Client: The target is a DUF4136 domain-containing protein from Acinetobacter: MKNFKLMVVAVTSISLWGCATVPAKNYQFENSRTYSNKTYDQVWDGVIEFMTANNIPIKTIEKDSGVIYSEIDNFSKPSFSKFFPIADCGQPPLFWTGGIAFGSFNIFVSKATAQPKVTVTTTISQQIRYENQVSQISCNSMGKFEKGVLDSIQ

The starting design is this minibinder: SEMEARIEALAALFQKAYRLMGEADEIDEDFVEEYFELKARYYEMLESPDFDELEEIAEDMREFLERLEAWLERKARQ

Computed backbone of the complex, before any changes:
């Protein structure tokens, strides 16, 4: 038993940068879409309606630049349950537990062409724990949230 | 060690289930709830590893995966 803890602690010390036992898988998904037959304002309003309907907080909103930015401290809240599983975090090191997933997302509505374009990007991490030690590992989006945004405007 | 090997095998079952649920466009919330209940039992067991509890969780996870795979197969035919 003590040898397991020493081994796990040694791995954790080496992995100060949040390495997982099993790396997160990369996923291919649509994260950007151009909307034919819609105006910029219609697309912008559609994004805002999505945020409101799903109770997603907005930290920064700048319509002239087409930017919406949110910070999410806990993706396990009910407002995000329809996007489960939101991200692949791999597996934490042996005996570590995975916990709170958190992060941010940006939604950008471009006017660069005659047809508005929405791009959704996310940054997601998971807090991991072992006894009194806390660390984090990086996760890769599985595309559920991005699809939710893009599909909501059509 | 034997305990480590069994925990690695069980962790792989959880990862498989998680990724399978990600493949569905829509997943029945009952599966999600059961997954988190099993995951909570697993995390609690990790605090004080026990072979009997580990095997109990592993059996429940194998049964869960069977049901999840069957459900996903049916949805794919629709």
């Amino acid at each position: 038993m003590k040898n397991f803890k020493l081994m796990v602690v040694a791995v954790t010390s080496i992995s100060l940068w949040g390495c997982a036992t099993v790396p997160a898988k990369n996923y291919q998904f649509e994260n950007s879409r151009t909307y034919s037959n819609k105006t910029y304002d219609q697309v912008w309003d559609g994004v805002i309606e999505f945020m409101t309907a799903n109770n997603i907080p907005i930290k920064t909103i700048e319509k002239d630049s087409g930017v919406i930015y949110s910070e999410i401290d806990n993706f396990s809240k009910p407002s995000f349950s329809k996007f489960f599983p939101i991200a692949d975090c791999g597996q934490p090191p042996l005996f570590w537990t995975g916990g709170i997933a958190f992060g941010s997302f940006n939604i950008f509505v471009s006017k660069a062409t005659a047809q508005p374009k929405v791009t959704v990007t996310t940054t997601i991490s998971q807090q991991i724990r072992y006894e009194n030690q806390v660390s984090q590992i990086s996760c890769n989006s599985m595309g559920k949230f991005e699809k939710g945004v893009l599909d909501s405007i059509q | 060690s034997e305990m480590e090997a069994r925990i690695e095998a069980l962790a792989a079952l959880f990862q498989k289930a998680y990724r399978l649920m990600g493949e569905a466009d829509e997943i029945d919330e009952d599966f999600v709830e059961e997954y988190f209940e099993l995951k909570a039992r697993y995390y609690e067991m990790l605090e004080s590893p026990d072979f009997d509890e580990l095997e109990e969780i592993a059996e429940d996870m194998r049964e869960f995966l069977e049901r999840l795979e069957a459900w996903l197969e049916r949805k794919a035919r629709q």

Consultant: All the structures and binding effects here are predictions, and experiments might contradict them.

Client: What happens with Y18F+Y43Q in the binder?

Consultant: This variant is predicted to bind more weakly than its parent, the starting design. On helix 1, F18 keeps the packing against target F84, P85 and A87 and adds M142, but has no hydroxyl to hydrogen-bond with the A87 backbone. On helix 2, Q43 still bonds to the backbone of target G98 but packs only against T97, where the tyrosine covers both. Either loss could outweigh the new polar contacts elsewhere.

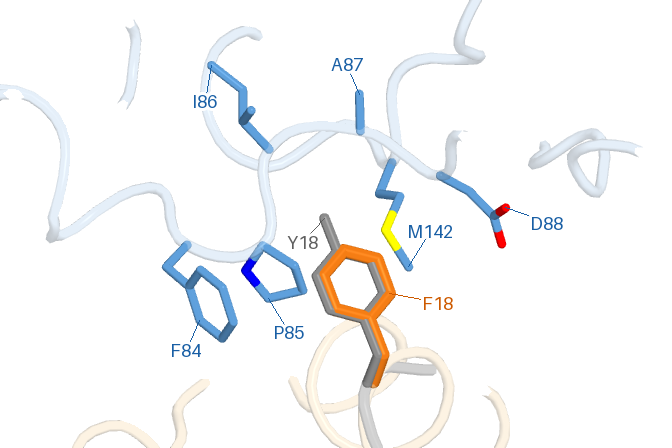
Y18F beside target F84, P85 and A87, with the old side chain gray, the new one orange and target residues blue. Each close-up shows one of several predicted models, with close polar atoms joined by dashes; the description keeps to bonds found in a majority of the models.

Client: What about Q15E+R19E?

Consultant: The calculation disfavors it. On helix 1, R19 forms a salt bridge with target D88 and a hydrogen bond to the P23 backbone; E19 gives up both and pairs with target K25. E15 trades packing on target G90 and Q91 for a hydrogen bond to Q91. Adding negative charge near the acidic D88 is a plausible cost.

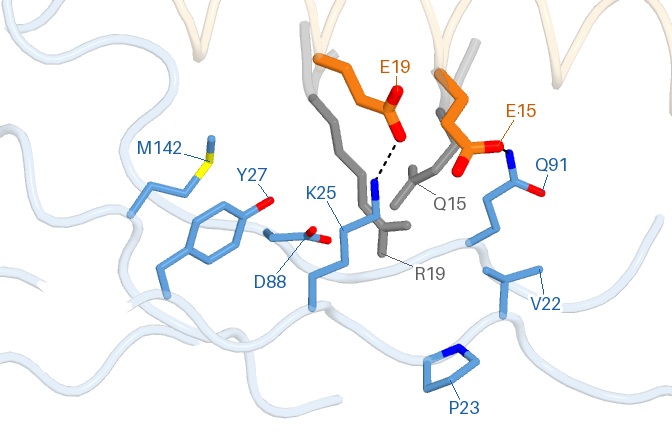
Q15E+R19E near target P23, K25, D88 and Q91.

Client: And G22F+A24W?

Consultant: The prediction is weaker binding, in a different pose. In the parent, G22 on helix 1 and A24 in the following loop both hydrogen-bond to target K144 through their backbones. Those bonds disappear: F22 lies against target K25 and Y27, and W24 only grazes K25. The large rings may prevent the backbone from approaching K144.

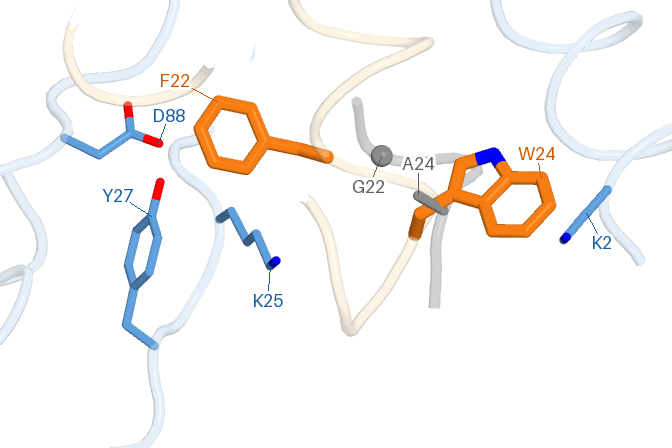
G22F+A24W near target K25 and Y27, with the old binder overlaid on the new pose.

Client: How does G22K+Y43D fare?

Consultant: It is predicted to bind much worse, and it also docks differently. K22 reaches target F84, P85 and M142 and pairs with D88, but the backbone bond to K144 is gone. The short, charged D43 merely brushes target I100, losing the tyrosine's hold on T97 and G98. A new salt bridge apparently cannot make up for disrupting both sites.

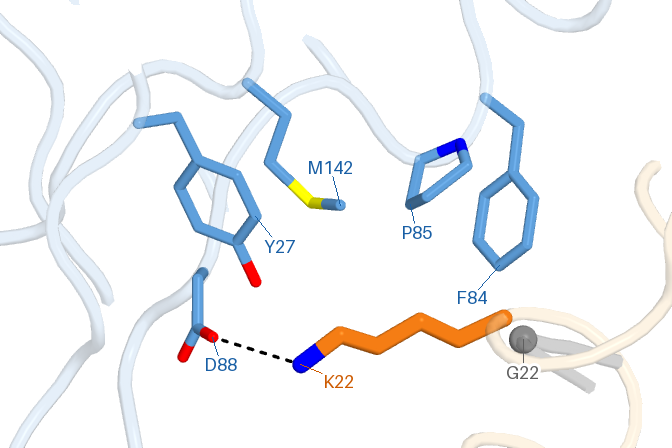
G22K near target F84, P85, D88 and M142, with the old binder overlaid on the new pose.

Client: What does I7V+A24V do?

Consultant: The pair is predicted to bind more tightly and becomes the parent. On helix 1, the smaller V7 stays on target F95 but leaves L94, while binder M3 gains contact with F95. V24 keeps its backbone bond to target K144, and binder M21 takes over the one from G22. These modest rearrangements do not reveal which mutation helps.

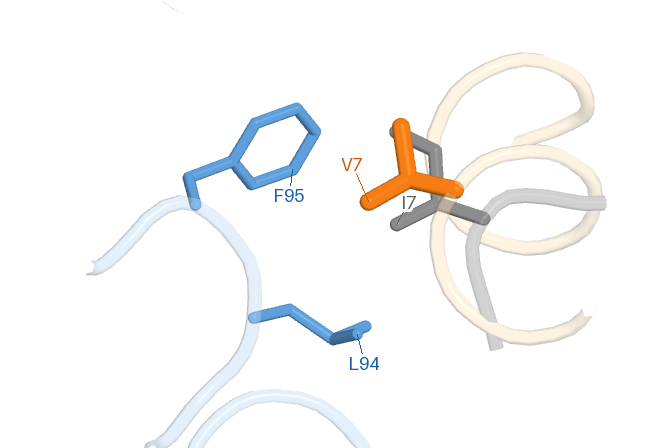
I7V beside target L94 and F95.

Client: What about G22D+V24W on that parent?

Consultant: It is strongly disfavored by the calculation, with a changed pose. G22 sits at the edge of contact with target P85, M142 and K144, whereas D22 pairs with K25. W24 loses the K144 bond and finds no stable partner. This corner of the binder seems to need compact residues, though the two effects cannot be separated.

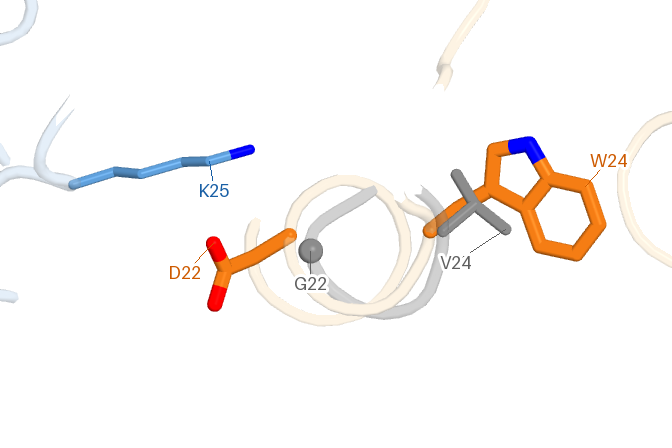
G22D+V24W near target K25, with the old binder overlaid on the new pose.

Client: And R19Y alone?

Consultant: That mutation is predicted to be deleterious. Tyrosine packs against target D88 and hydrogen-bonds to it, but the salt bridge and the bond to the P23 backbone are lost. New contacts from binder I27 and E29 do not compensate. This suggests that arginine's charged, branched tip suits the site better than a neutral ring.

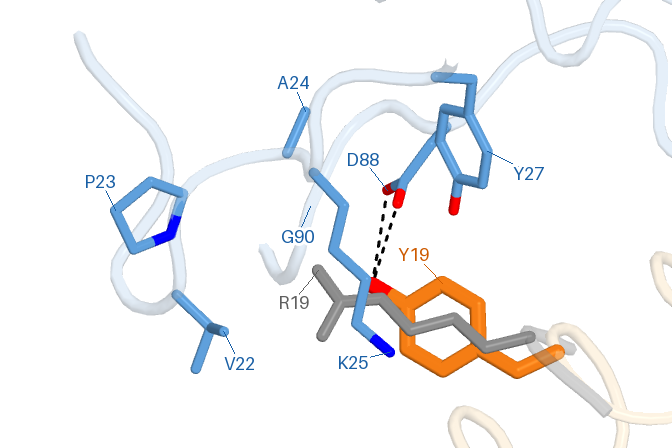
R19Y near target P23, K25 and D88.

Client: How about Q15N+R19Q?

Consultant: Predicted binding is worse than the parent's. Q15 packs on target Q91 and bonds to the G90 backbone, while the shorter N15 hardly reaches Q91. Q19 only skims target K25, Y27 and D88, making neither of arginine's polar interactions. Binder A11 also loses its backbone bond to Q91. Reach probably matters here, along with charge.

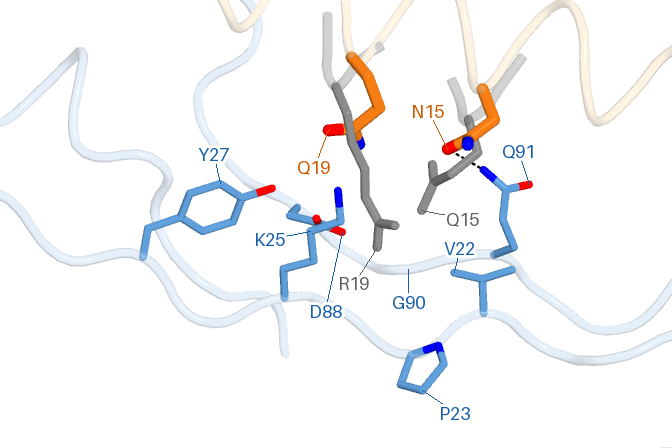
Q15N+R19Q near target P23, D88, G90 and Q91.

Client: What does the charge reversal E47K do?

Consultant: It is predicted to be neutral, so the parent stays. Neither side chain at this helix 2 position makes lasting contact with the target, which probably explains the indifference to charge.

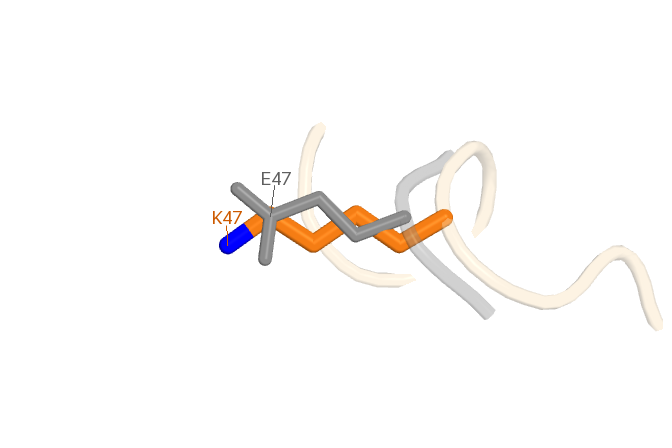
E47K, with no target residue close enough to draw.

Client: And E8A+V24P?

Consultant: This variant is predicted to bind better and is carried forward. On helix 1, E8 rests against target L94, which A8 scarcely touches. P24 preserves the backbone bond to target K144, and the neighboring bond returns from binder M21 to G22. Proline may steady the loop, and alanine favors a helix while removing a charge beside a hydrophobic residue. Neither is tested alone.

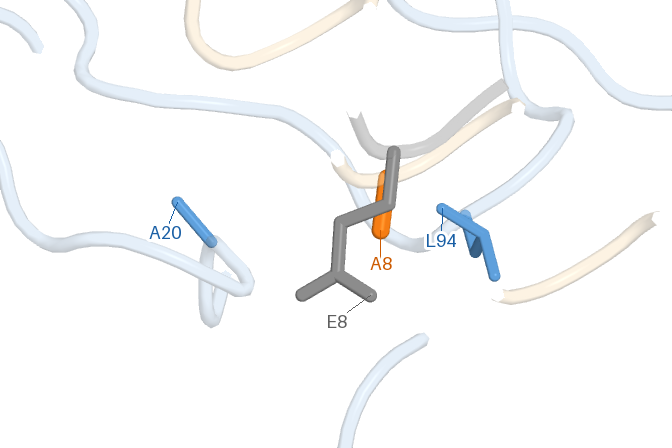
E8A near target A20 and L94.

Client: What is the effect of Y18W?

Consultant: Predicted binding is essentially unchanged, and Y18 stays. Tryptophan can also donate a hydrogen bond, and it keeps the one to the backbone of target A87. Its packing narrows to P85, while binder Q15 gains a bond to target D88 and M21 moves from target F84 to P85. The gains and losses appear to cancel.

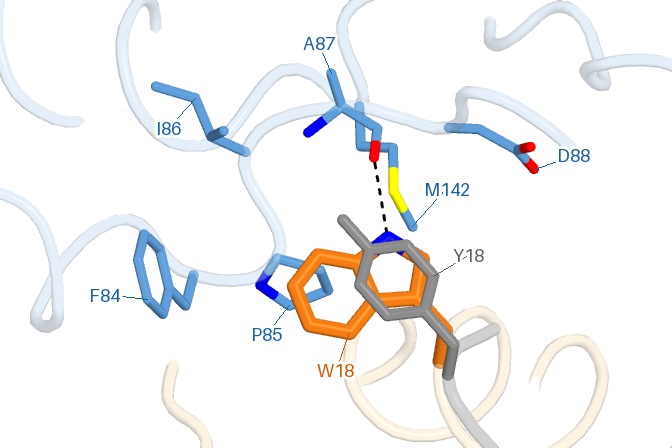
Y18W beside target F84, P85 and A87.

Client: What about A11N+R19I?

Consultant: The calculation disfavors this pair heavily. I19 packs on target D88 and M142, putting a hydrocarbon against the carboxylate that arginine pairs with. On helix 1, N11 is as marginal at target Q91 as alanine and only brushes L94. The lost salt bridge is a likely cause, although asparagine, a poor helix former, may add to the cost.

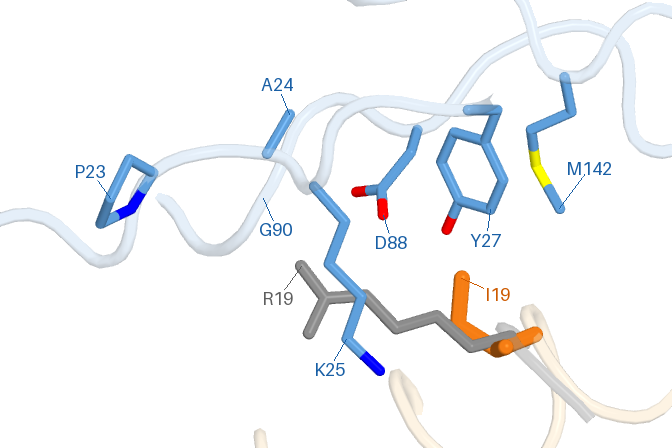
R19I near target D88 and M142.

Client: How does E4K+L46M compare?

Consultant: It is predicted to bind more weakly. On helix 1, K4 lies against target L94 and F95 just as E4 does. On helix 2, M46 retains leucine's contact with F95 and adds target T97. With no packing partner lost, the contacts do not explain the decline.

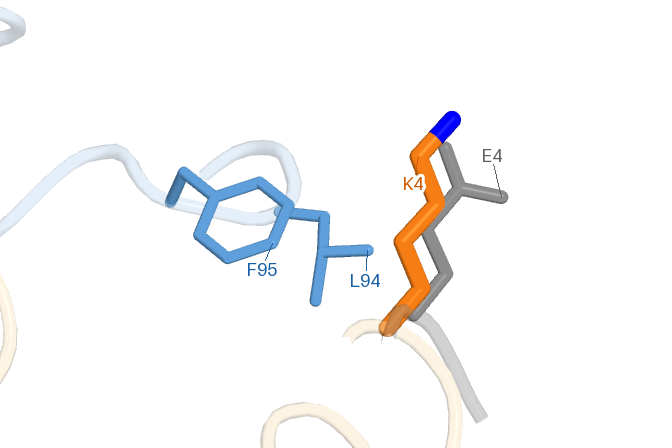
E4K beside target L94 and F95.

Client: And I27P?

Consultant: Proline here is predicted to be beneficial, and this variant becomes the parent. In the loop between helices 1 and 2, I27 has only glancing contact with target F84, whereas P27 packs against both K82 and F84. Binder A11 also settles on target Q91, and Q15 gains contacts with V22 and D88. As the only mutation, proline earns the credit, perhaps by stiffening the loop and seating its ring against the phenylalanine.

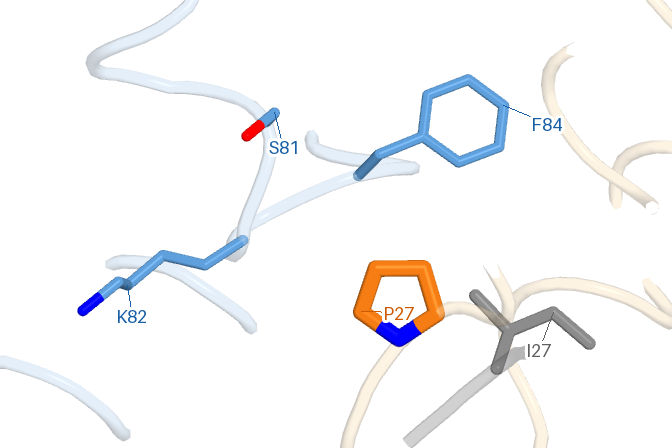
I27P near target S81, K82 and F84.

Client: What happens with R19K+K39H?

Consultant: It is predicted to bind far more weakly. K19 keeps the salt bridge to target D88 but not the bond to the P23 backbone, and binder V7, A11 and Q15 each lose some packing. Position 39, on helix 2, has no persistent target contact with either residue. Positive charge alone may be insufficient at 19, though an indirect effect of H39 remains possible.

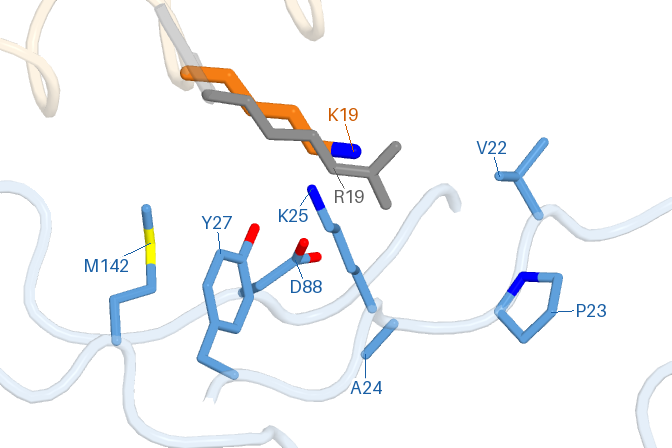
R19K near target P23 and D88.

Client: What about E47Q?

Consultant: The calculation shows no real preference, so E47 remains. Glutamine, like glutamate and lysine, finds no consistent partner on the target, which fits a position outside the working interface.

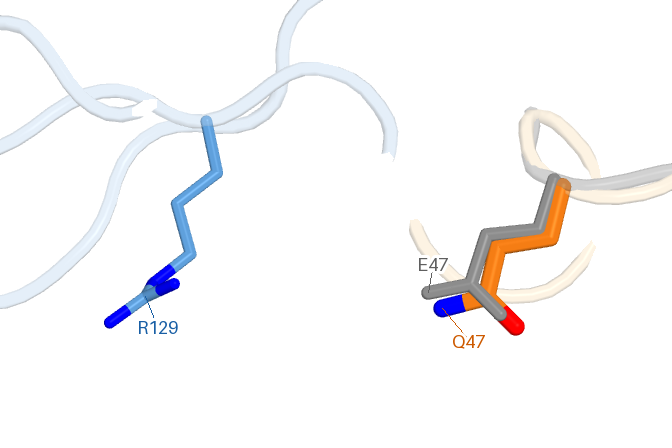
E47Q with target R129 nearby.

Client: And M21L+P27D?

Consultant: Much worse binding is predicted, and the pose shifts. Both M21, on helix 1, and P27 pack against target F84 in the parent. L21 only grazes target K25, and D27 loses touch with the target. Binder Y18 moves toward target V22 and K25, while M3, E4 and V7 lose contacts at L94 or F95. Packing around F84 may therefore help position the whole helix.

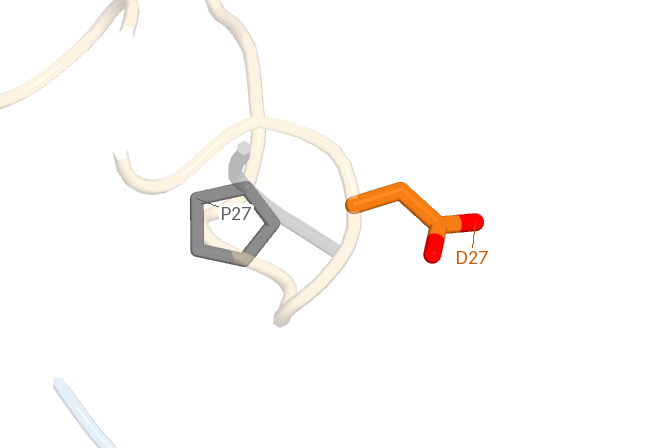
P27D, with the old binder overlaid on the new pose and no target residue close enough to draw.

Client: What does Y18A do?

Consultant: Alanine is predicted to bind worse. It retains just a trace of contact with target P85, losing the ring's packing on F84 and A87 and the bond to the A87 backbone. Binder Y35 gains contact with F84 without making up the difference. Together with the tolerated tryptophan, this points to an aromatic hydrogen-bond donor at 18.

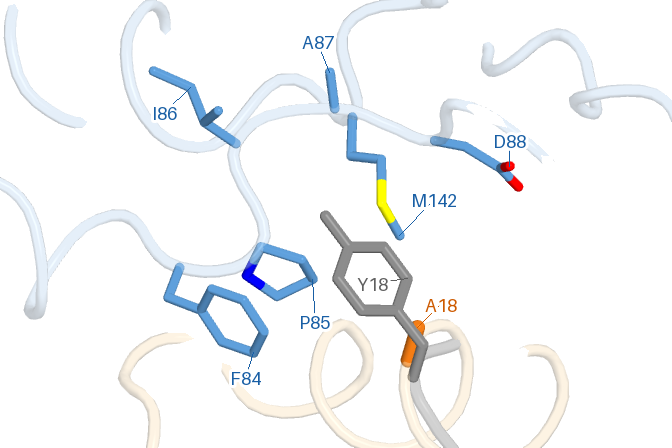
Y18A beside target F84, P85 and A87.

Client: Which design comes out best overall?

Consultant: The one carrying I7V+E8A+A24P+I27P, which is predicted to bind much more tightly than the start and has a confidently modelled interface. Its sequence is: SEMEARVAALAALFQKAYRLMGEPDEPDEDFVEEYFELKARYYEMLESPDFDELEEIAEDMREFLERLEAWLERKARQ

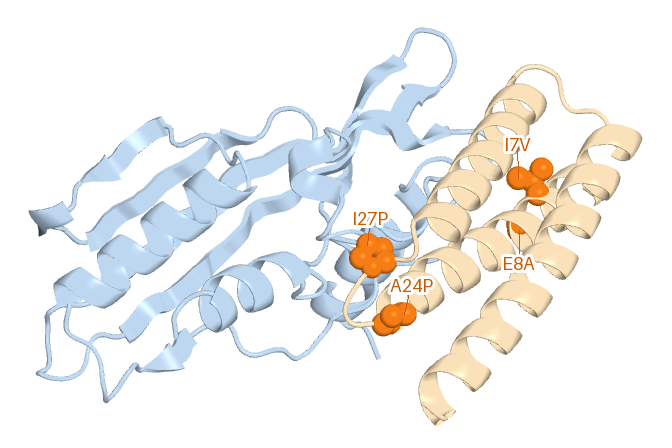
The final complex, with the target pale blue, the binder pale orange and side chains that differ from the start as orange spheres.

Client: So what does this target want from a binder?

Consultant: The predictions favor arginine at binder position 19, reaching both target D88 and the P23 backbone; every variant replacing it does worse. They favor tyrosine or tryptophan at 18, packing on the target's P85 loop and bonding to A87. Binder Q15 supplies a long, neutral polar side chain for target D88, G90 and Q91.

The favored model also covers hydrophobic patches. Binder M21, P27, V32 and F36 gather around target F84, with proline at 27 the clearest single gain. Binder M3, E4, V7, L46 and P49 pack around target F95, and the ring of Y43 lies on target T97 and G98. Glycine at 22 and a compact residue such as proline at 24 let the binder's backbone meet target K144.

The calculation argues against tryptophan at 24, bulky or charged residues at 22, shorter or acidic ones at 15 and 43, and aspartate at 27, although all that evidence comes from paired mutations. Removing the ring at 18 is disfavored on its own, while changing the charge at 47 brings no predicted gain.